Researcher: The binder covers a patch of helices and loops where aromatic and aliphatic side chains lie among polar ones. The target is a PDEase domain-containing protein from Alveolata, possibly just one domain of it.

Target sequence: MQSTLLHAADIANPAKPVVLSSQWTALLTEEFYLQGDEELRLGLPISPLCDRNAGHFARSQVGFINFIVQPTFALLAQVSQHVETAIMPHLHENLAFWERRRVEEEEEELALQGGAAVGGG

Starting minibinder, 76 residues: PPPNEPVSEEEFQGVAFEISKEAFQLSMTEAADEAEEIQRISQEIQAGPPTRARLSQLRSLRARLQRRLEEVKRAQ

Here is the predicted structure of the unmutated complex.
């Protein structure tokens, strides 16, 4: 019930300019992590996206855009030139931003796993 | 029940939206390619009118998706 209302509010965020969208995402992320902390304290399963220890935040944003946001706005773009020309570019910019962050996360993760090789020596 | 009987758009879109949420969860696992396939199938079903046959297809697809989520959860 609350997730439906929260989801409706979240779906437009990646359709905003990247700077604004990323600021809102950071605020929402902390709210989700606080929910997961409370679920853990209560002995409940941690809800999706609420586990601060999962380590795949950018991947989750790419998935959110690809699975939920982009299909919704693509349908609107078919009947609204404004959505197609003014909104969809923001969506594509946000997707590109999170794709770059996802690659960085993967490189950092691989560096931690394989970085045992001695530097310098 | 007749396959071409119309169903509520609200019920039809509601099931489709639940599939999107659950496929998103599956996309966060090793089964990301399967999540993409399931979402594509859901979108193809949604391209047609909201009939009883298509709603039944969505519900079967959701059941498959939920089983995969359970299997992946057990694999940790």
């Amino acid at each position: 019930m609350q997730s439906t209302l929260l989801h409706a509010a979240d779906i437009a965020n990646p359709a905003k300019p990247v700077v604004l969208s990323s600021q809102w995402t950071a605020l929402l992320t902390e709210e989700f992590y606080l929910q997961g902390d409370e679920e853990l304290r209560l002995g409940l399963p941690i809800s999706p996206l609420c586990d601060r220890n999962a380590g795949h935040f950018a991947r989750s944003q790419v998935g959110f855009i690809n699975f939920i946001v982009q299909p919704t706005f693509a349908l609107l773009a078919q009947v609204s030139q404004h959505v197609e020309t003014a909104i969809m570019p923001h969506l594509h910019e946000n997707l590109a931003f999170w794709e770059r962050r996802r690659v960085e996360e993967e490189e950092e993760e691989l560096a931690l796993q394989g970085g045992a090789a001695v530097g310098g020596g | 029940p007749p396959p071409n009987e119309p169903v509520s758009e609200e019920e039809f879109q509601g099931v489709a939206f639940e599939i999107s949420k659950e496929a998103f969860q599956l996309s966060m696992t090793e089964a990301a390619d399967e999540a993409e396939e399931i979402q594509r199938i859901s979108q193809e079903i949604q391209a047609g009118p909201p009939t009883r046959a298509r709603l039944s297809q969505l519900r079967s697809l959701r059941a498959r998706l939920q089983r995969r989520l359970e299997e992946v959860k057990r694999a940790q």

Modeller: Every structure and binding outcome here is computed; none comes from a measurement.

Researcher: What if the binder takes lysine 21 to proline in helix 1 and alanine 35 to glutamate in helix 2?

Modeller: The mutant is disfavored by the calculation and has no reliable pose. Lys21 had no steady contact, while Ala35 rested on target Phe67. Proline may disrupt the helix, and glutamate may crowd that ring.

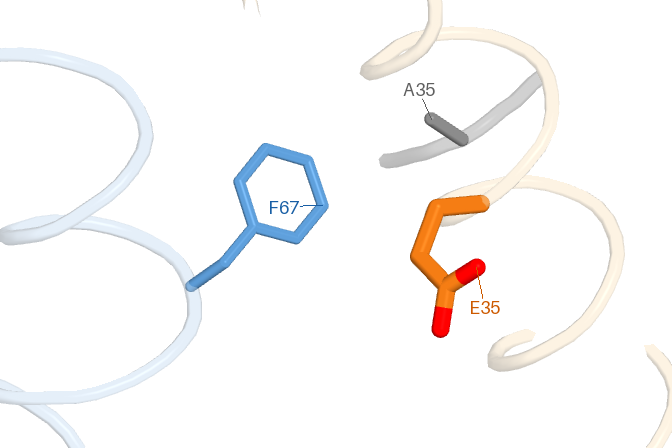
Alanine 35 to glutamate beside target Phe67, with the old side chain gray, the new orange and target residues blue. Dashes in these pictures mark polar contacts in a single prediction; the text counts only contacts that most of the models share.

Researcher: And methionine 28 to phenylalanine in the loop, with glutamine 57 to arginine in helix 3?

Modeller: That pair is predicted to be damaging. Met28 lay against target Arg59 and Ser60, its backbone hydrogen-bonding to the arginine; Gln57 had no regular partner. The mutant's placement is uncertain, and the contacts don't explain why.

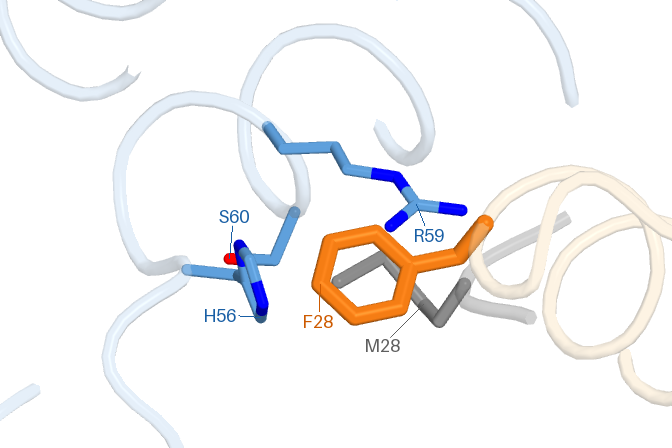
Methionine 28 to phenylalanine near target His56, Arg59 and Ser60.

Researcher: What about phenylalanine 24 to alanine and glutamine 25 to glutamate, in helix 1?

Modeller: They are predicted to be deleterious, leaving no clear pose. Phe24 nestled among target Leu49, Ser60, Gly63, Phe64, Phe67 and Ile68, and Gln25 met target Pro48. Alanine probably leaves that largely hydrophobic pocket unfilled.

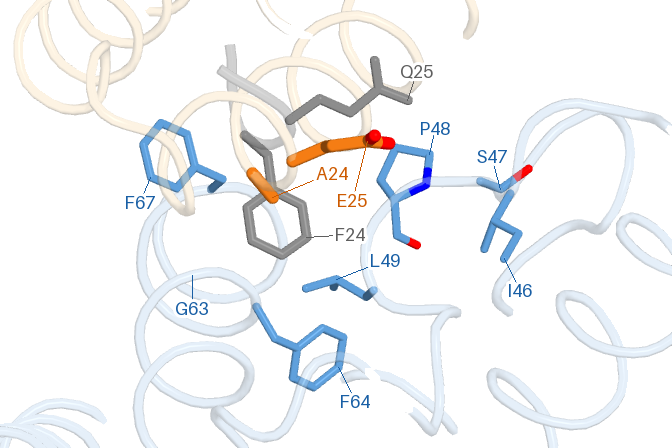
Phenylalanine 24 to alanine and glutamine 25 to glutamate, near target Pro48 and Phe64.

Researcher: Phenylalanine 17 to arginine in helix 1, with alanine 35 to serine and glutamine 43 to phenylalanine in helix 2?

Modeller: The calculation disfavors this mutant and cannot place it reliably. Phe17 contacted target His7 and Ile68, Ala35 met target Phe67, and Gln43 grazed target Pro71. Making two nonpolar contacts polar may be the cost.

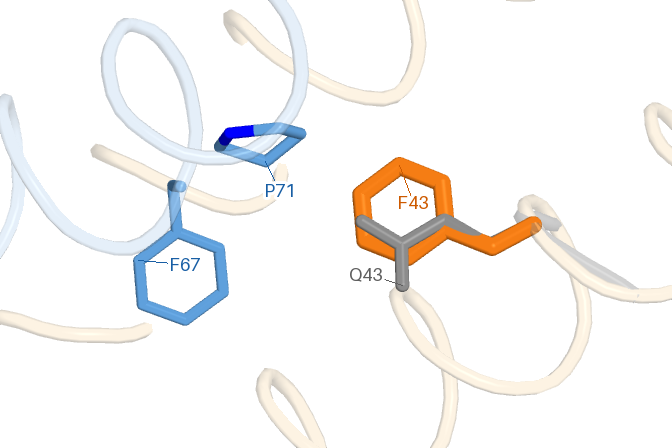
Glutamine 43 to phenylalanine near target Phe67 and Pro71.

Researcher: Phenylalanine 24 to isoleucine, plus glutamine 39 to tryptophan in helix 2?

Modeller: Together they are predicted to be damaging, with no dependable pose. Gln39 leaned on target Phe67 and hydrogen-bonded to its backbone. Tryptophan may not reproduce that bond, and branched isoleucine may fit Phe24's pocket poorly.

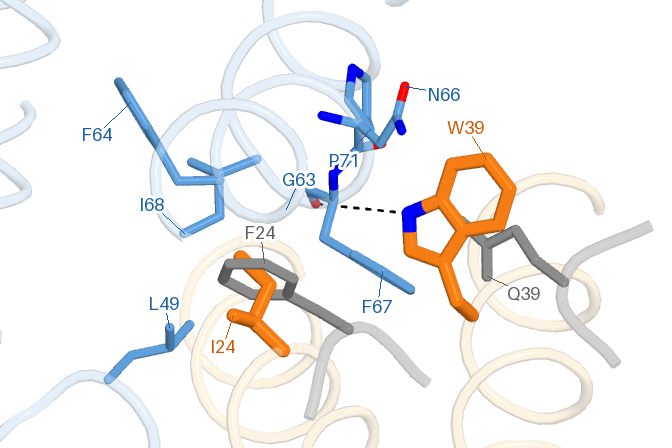
Phenylalanine 24 to isoleucine and glutamine 39 to tryptophan, around target Phe64 and Phe67.

Researcher: Within helix 1, alanine 23 to serine, phenylalanine 24 to histidine and serine 27 to glutamate?

Modeller: This mutant is disfavored too, so the start remains the running best. All three original residues touched target Phe67. The pose becomes uncertain, perhaps because more polar side chains suit that aromatic surface badly.

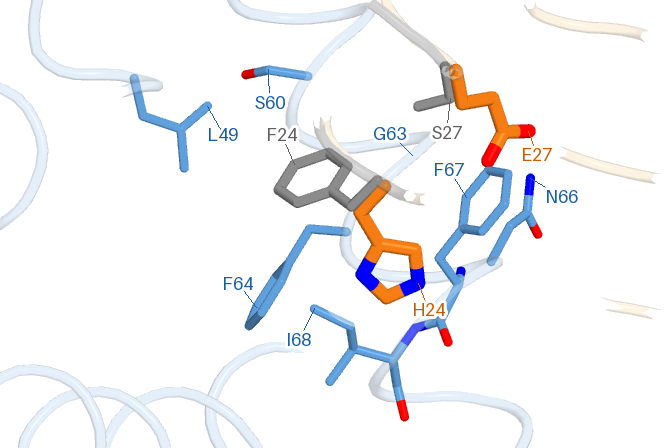
Phenylalanine 24 to histidine and serine 27 to glutamate, near target Phe64 and Phe67.

Researcher: Also in helix 1, phenylalanine 17 to tyrosine and serine 20 to asparagine?

Modeller: These swaps are predicted to be beneficial and give a new running best. Tyr17 keeps target Ile68 and trades target His7 for Trp24, gaining a hydrogen bond there. Ser20 only brushed target Phe67 and Ile68, whereas Asn20 rests on that phenylalanine and bonds to its backbone. The pose shifts: binder Lys21 meets target Leu28 and forms a salt bridge with target Glu31, while binder Phe24 reaches target Phe32. Adding hydrogen bonds while keeping the ring plausibly helps.

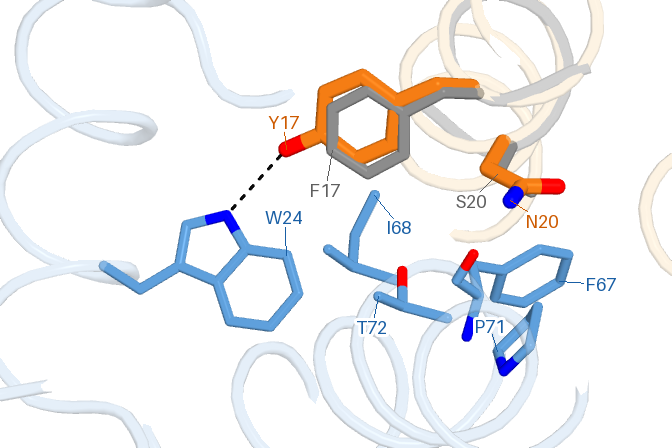
Phenylalanine 17 to tyrosine and serine 20 to asparagine, near target Trp24, Phe67 and Ile68.

Researcher: From there, tyrosine 17 to methionine, with glutamate 36 to phenylalanine in helix 2?

Modeller: The calculation disfavors them. Met17 still touches target Trp24 and Ile68 but lacks the hydrogen bond. Phe36 lies against target Asn66 and Phe67, where Glu36 only grazed the latter. That added packing apparently fails to compensate.

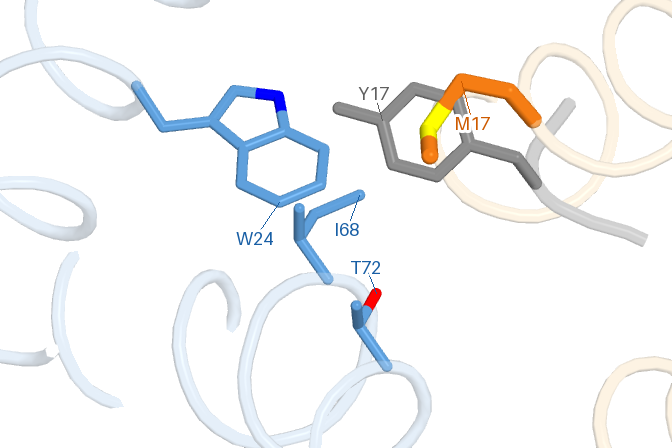
Tyrosine 17 to methionine beside target Trp24 and Ile68.

Researcher: Alanine 35 to asparagine and glutamine 39 to alanine?

Modeller: This mutant is predicted to be severely damaging and has no settled pose. Both original residues contacted target Phe67, and in the running best Gln39 bonds to the backbone of target Asn66. Alanine's side chain cannot do that, and asparagine may crowd position 35.

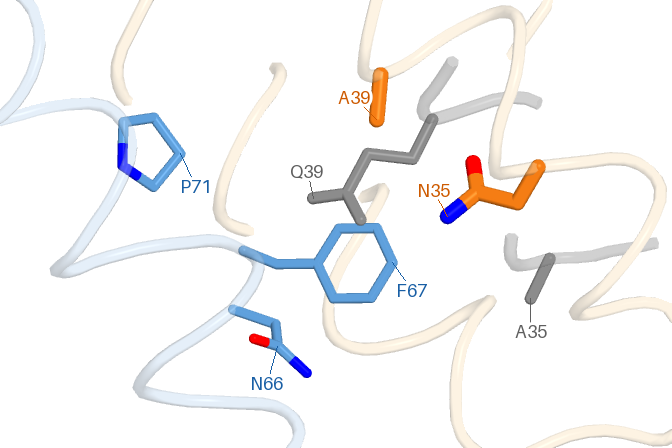
Glutamine 39 to alanine and alanine 35 to asparagine, near target Asn66 and Phe67.

Researcher: Glutamate 36 to phenylalanine again, now with glutamine 76 to serine at the binder's tail?

Modeller: It is strongly disfavored, with placement unresolved. Gln76 hydrogen-bonded to the backbone of target Ile46, which serine may not reach. Phe36 allowed a pose earlier, casting suspicion on Ser76, though neither swap is isolated.

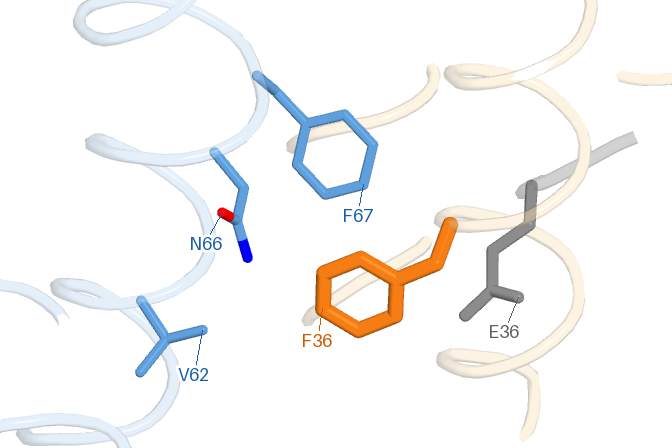
Glutamate 36 to phenylalanine near target Val62, Asn66 and Phe67.

Researcher: How about glutamate 36 to aspartate and glutamine 39 to glycine?

Modeller: They are predicted to be highly deleterious, and no trustworthy pose emerges. Glu36 hardly met the target, so the likelier cause is losing Gln39's bond and packing, perhaps with glycine loosening the helix.

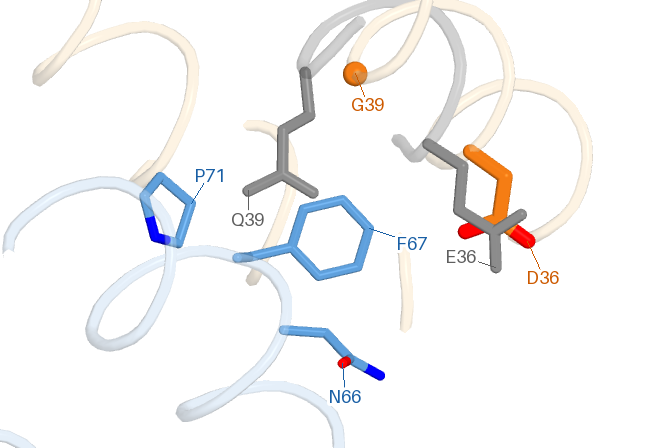
Glutamine 39 to glycine and glutamate 36 to aspartate, near target Asn66 and Phe67.

Researcher: Phenylalanine 24 to isoleucine, this time with leucine 69 to tyrosine in helix 3?

Modeller: The calculation heavily disfavors this mutant, leaving its position uncertain. Phe24's pocket now includes target Leu28 and Phe32, and isoleucine probably cannot span it. Leu69 sat on target Pro48, where tyrosine may fit poorly.

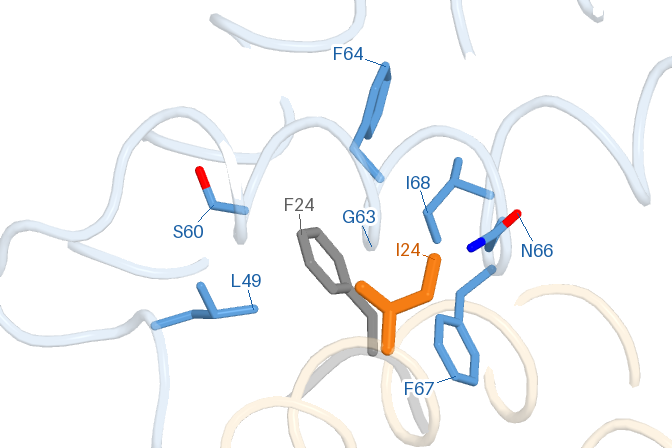
Phenylalanine 24 to isoleucine among target Leu49, Phe64 and Phe67.

Researcher: Methionine 28 to phenylalanine, paired now with lysine 73 to glutamine in helix 3?

Modeller: This mutant is predicted to be advantageous and becomes the running best. Phe28 keeps methionine's contacts with target Leu49, Arg59 and Ser60. Gln73 gives up lysine's packing and its salt bridge to target Glu39, but retains a hydrogen bond to target Ser47 and adds one to the backbone of target Pro45. Phe28 appeared in a disfavored mutant earlier, so the accompanying residues seem to matter.

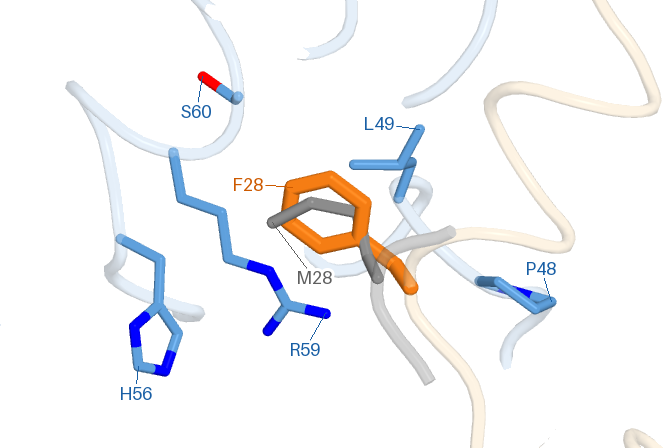
Methionine 28 to phenylalanine near target Leu49, Arg59 and Ser60.

Researcher: Phenylalanine 24 to tyrosine and leucine 69 to aspartate?

Modeller: That combination is predicted to be very damaging, with no convincing pose. Tyrosine may bury an unpaired hydroxyl in Phe24's pocket. Leu69 now only skims target Pro48, but aspartate could destabilize helix 3.

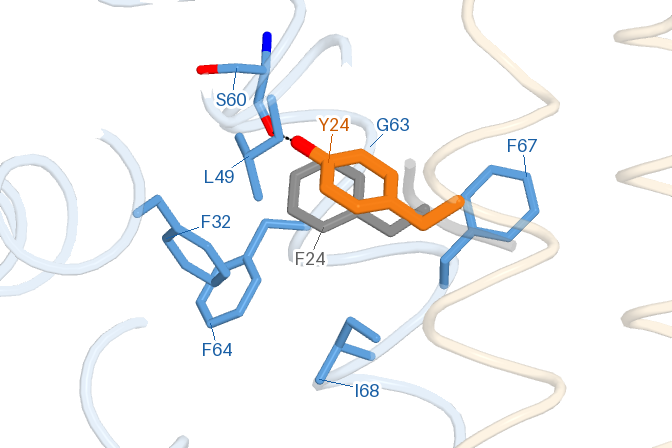
Phenylalanine 24 to tyrosine among target Phe32, Leu49 and Phe64.

Researcher: Glutamine 25 to histidine and phenylalanine 28 to leucine?

Modeller: These are disfavored by the calculation. Gln25 touched target Phe32 and bonded to the backbone of target Pro48; His25 makes no lasting contact. Of Phe28's partners, Leu28 keeps only target Ser60. The pose shifts, and binder Tyr17 and Asn20 lose their hydrogen bonds. New contacts from binder Phe24 and Thr29 apparently fall short of compensating.

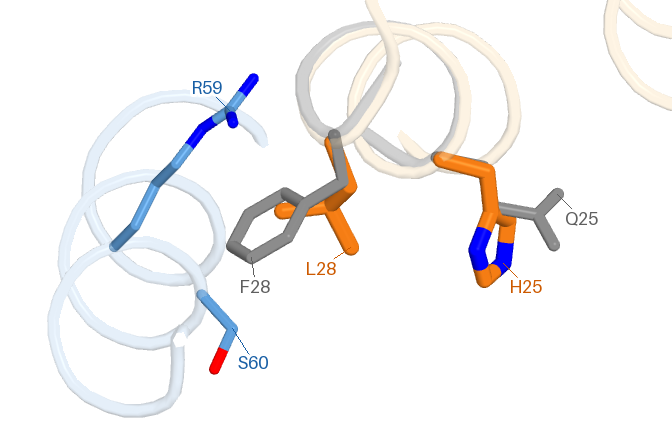
Phenylalanine 28 to leucine and glutamine 25 to histidine, with target Arg59 and Ser60.

Researcher: Glutamine 13 to aspartate in helix 1, with glutamine 73 to arginine?

Modeller: The mutant is predicted to be strongly deleterious and cannot be placed with confidence. Gln13 scarcely reached target Leu75, while Gln73 bonded to target Pro45 and Ser47. Arginine may be too bulky there; charge alone seems unlikely, since lysine fitted.

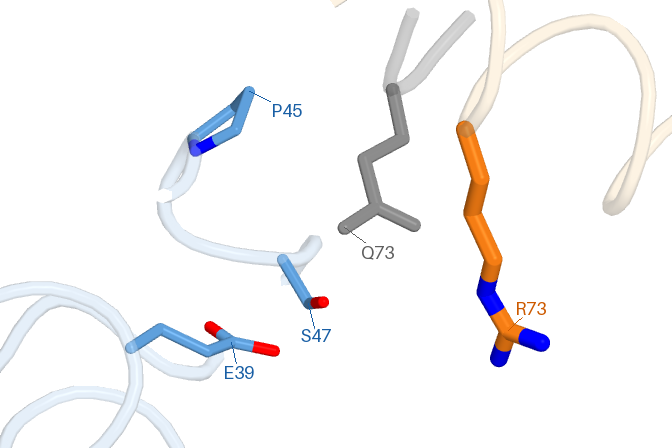
Glutamine 73 to arginine near target Glu39, Pro45 and Ser47.

Researcher: Threonine 29 to serine in the loop, glutamate 36 to lysine, and leucine 65 to isoleucine in helix 3?

Modeller: The calculation favors this mutant, so all three swaps enter the running best. Their contacts are unchanged: Ser29 meets target Pro48, Lys36 grazes target Phe67, and Ile65 has no steady partner. Elsewhere, binder Gln25 gains target Leu49 and binder Val72 gains target Pro48, while Asn20 loses its hold on target Phe67 and Gln73 its bond to target Ser47. The contacts don't clearly explain the gain.

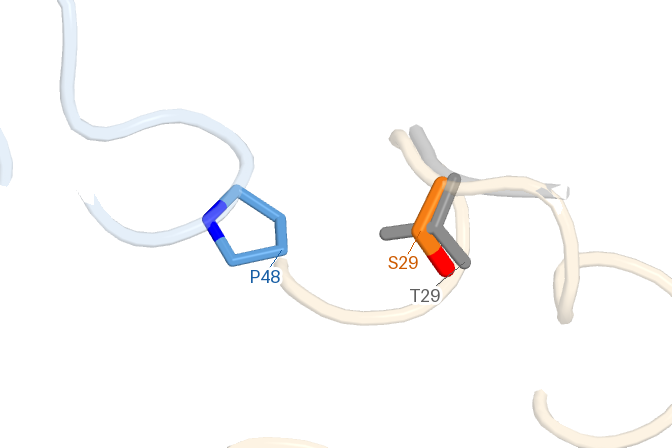
Threonine 29 to serine beside target Pro48.

Researcher: Phenylalanine 24 to threonine and alanine 35 to valine?

Modeller: They are predicted to be severely deleterious, with no reliable pose. Ala35 now only brushes target Phe67, whereas Phe24 fills the pocket. Threonine is probably too small and polar to replace it.

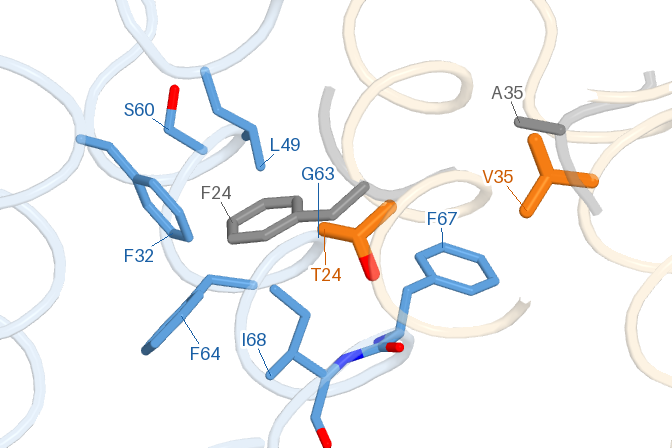
Phenylalanine 24 to threonine and alanine 35 to valine, near target Phe32, Phe64 and Phe67.

Researcher: Which design comes out best overall?

Modeller: The one carrying Tyr17, Asn20, Phe28, Ser29, Lys36, Ile65 and Gln73. The calculation strongly favors it over the start and models its interface confidently.

Its sequence: PPPNEPVSEEEFQGVAYEINKEAFQLSFSEAADEAKEIQRISQEIQAGPPTRARLSQLRSLRARIQRRLEEVQRAQ

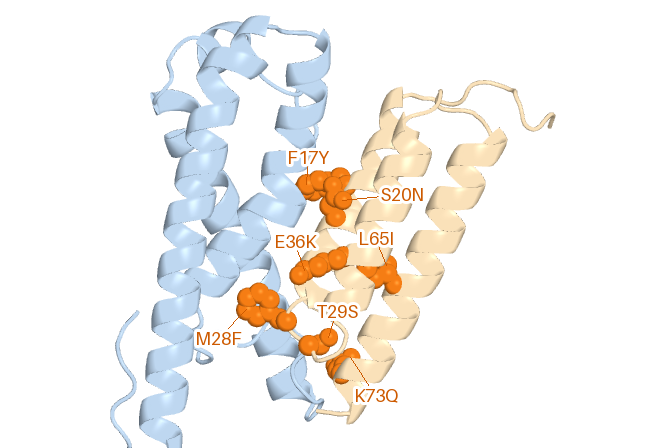
The whole final complex, with the target pale blue, the binder pale orange and side chains that differ from the start as orange spheres.

Researcher: So what does this target want from a binder?

Modeller: The predictions favor phenylalanine at binder position 24, in the pocket lined by target Leu28, Phe32, Leu49, Phe64 and Phe67. Around target Phe67 they favor the binder's small Ala23, Ser27 and Ala35, with Gln39 bonding to the target backbone. On one side, the preferred binder offers a hydrogen-bonding ring, Tyr17, to target Trp24, and a positive charge, Lys21, to target Glu31. On the other, aromatic Phe28 covers target Leu49 and Arg59, Ser29, Leu69 and Val72 gather around target Pro48, and the glutamines at 25 and 73 bond to that target loop's backbone.

The predictions disfavor every mutant that replaces Phe24 or Gln39, as well as those putting proline or glycine into a contacting helix or arginine at binder position 17 or 73. Because the swaps always come in groups, each single-position preference remains an inference.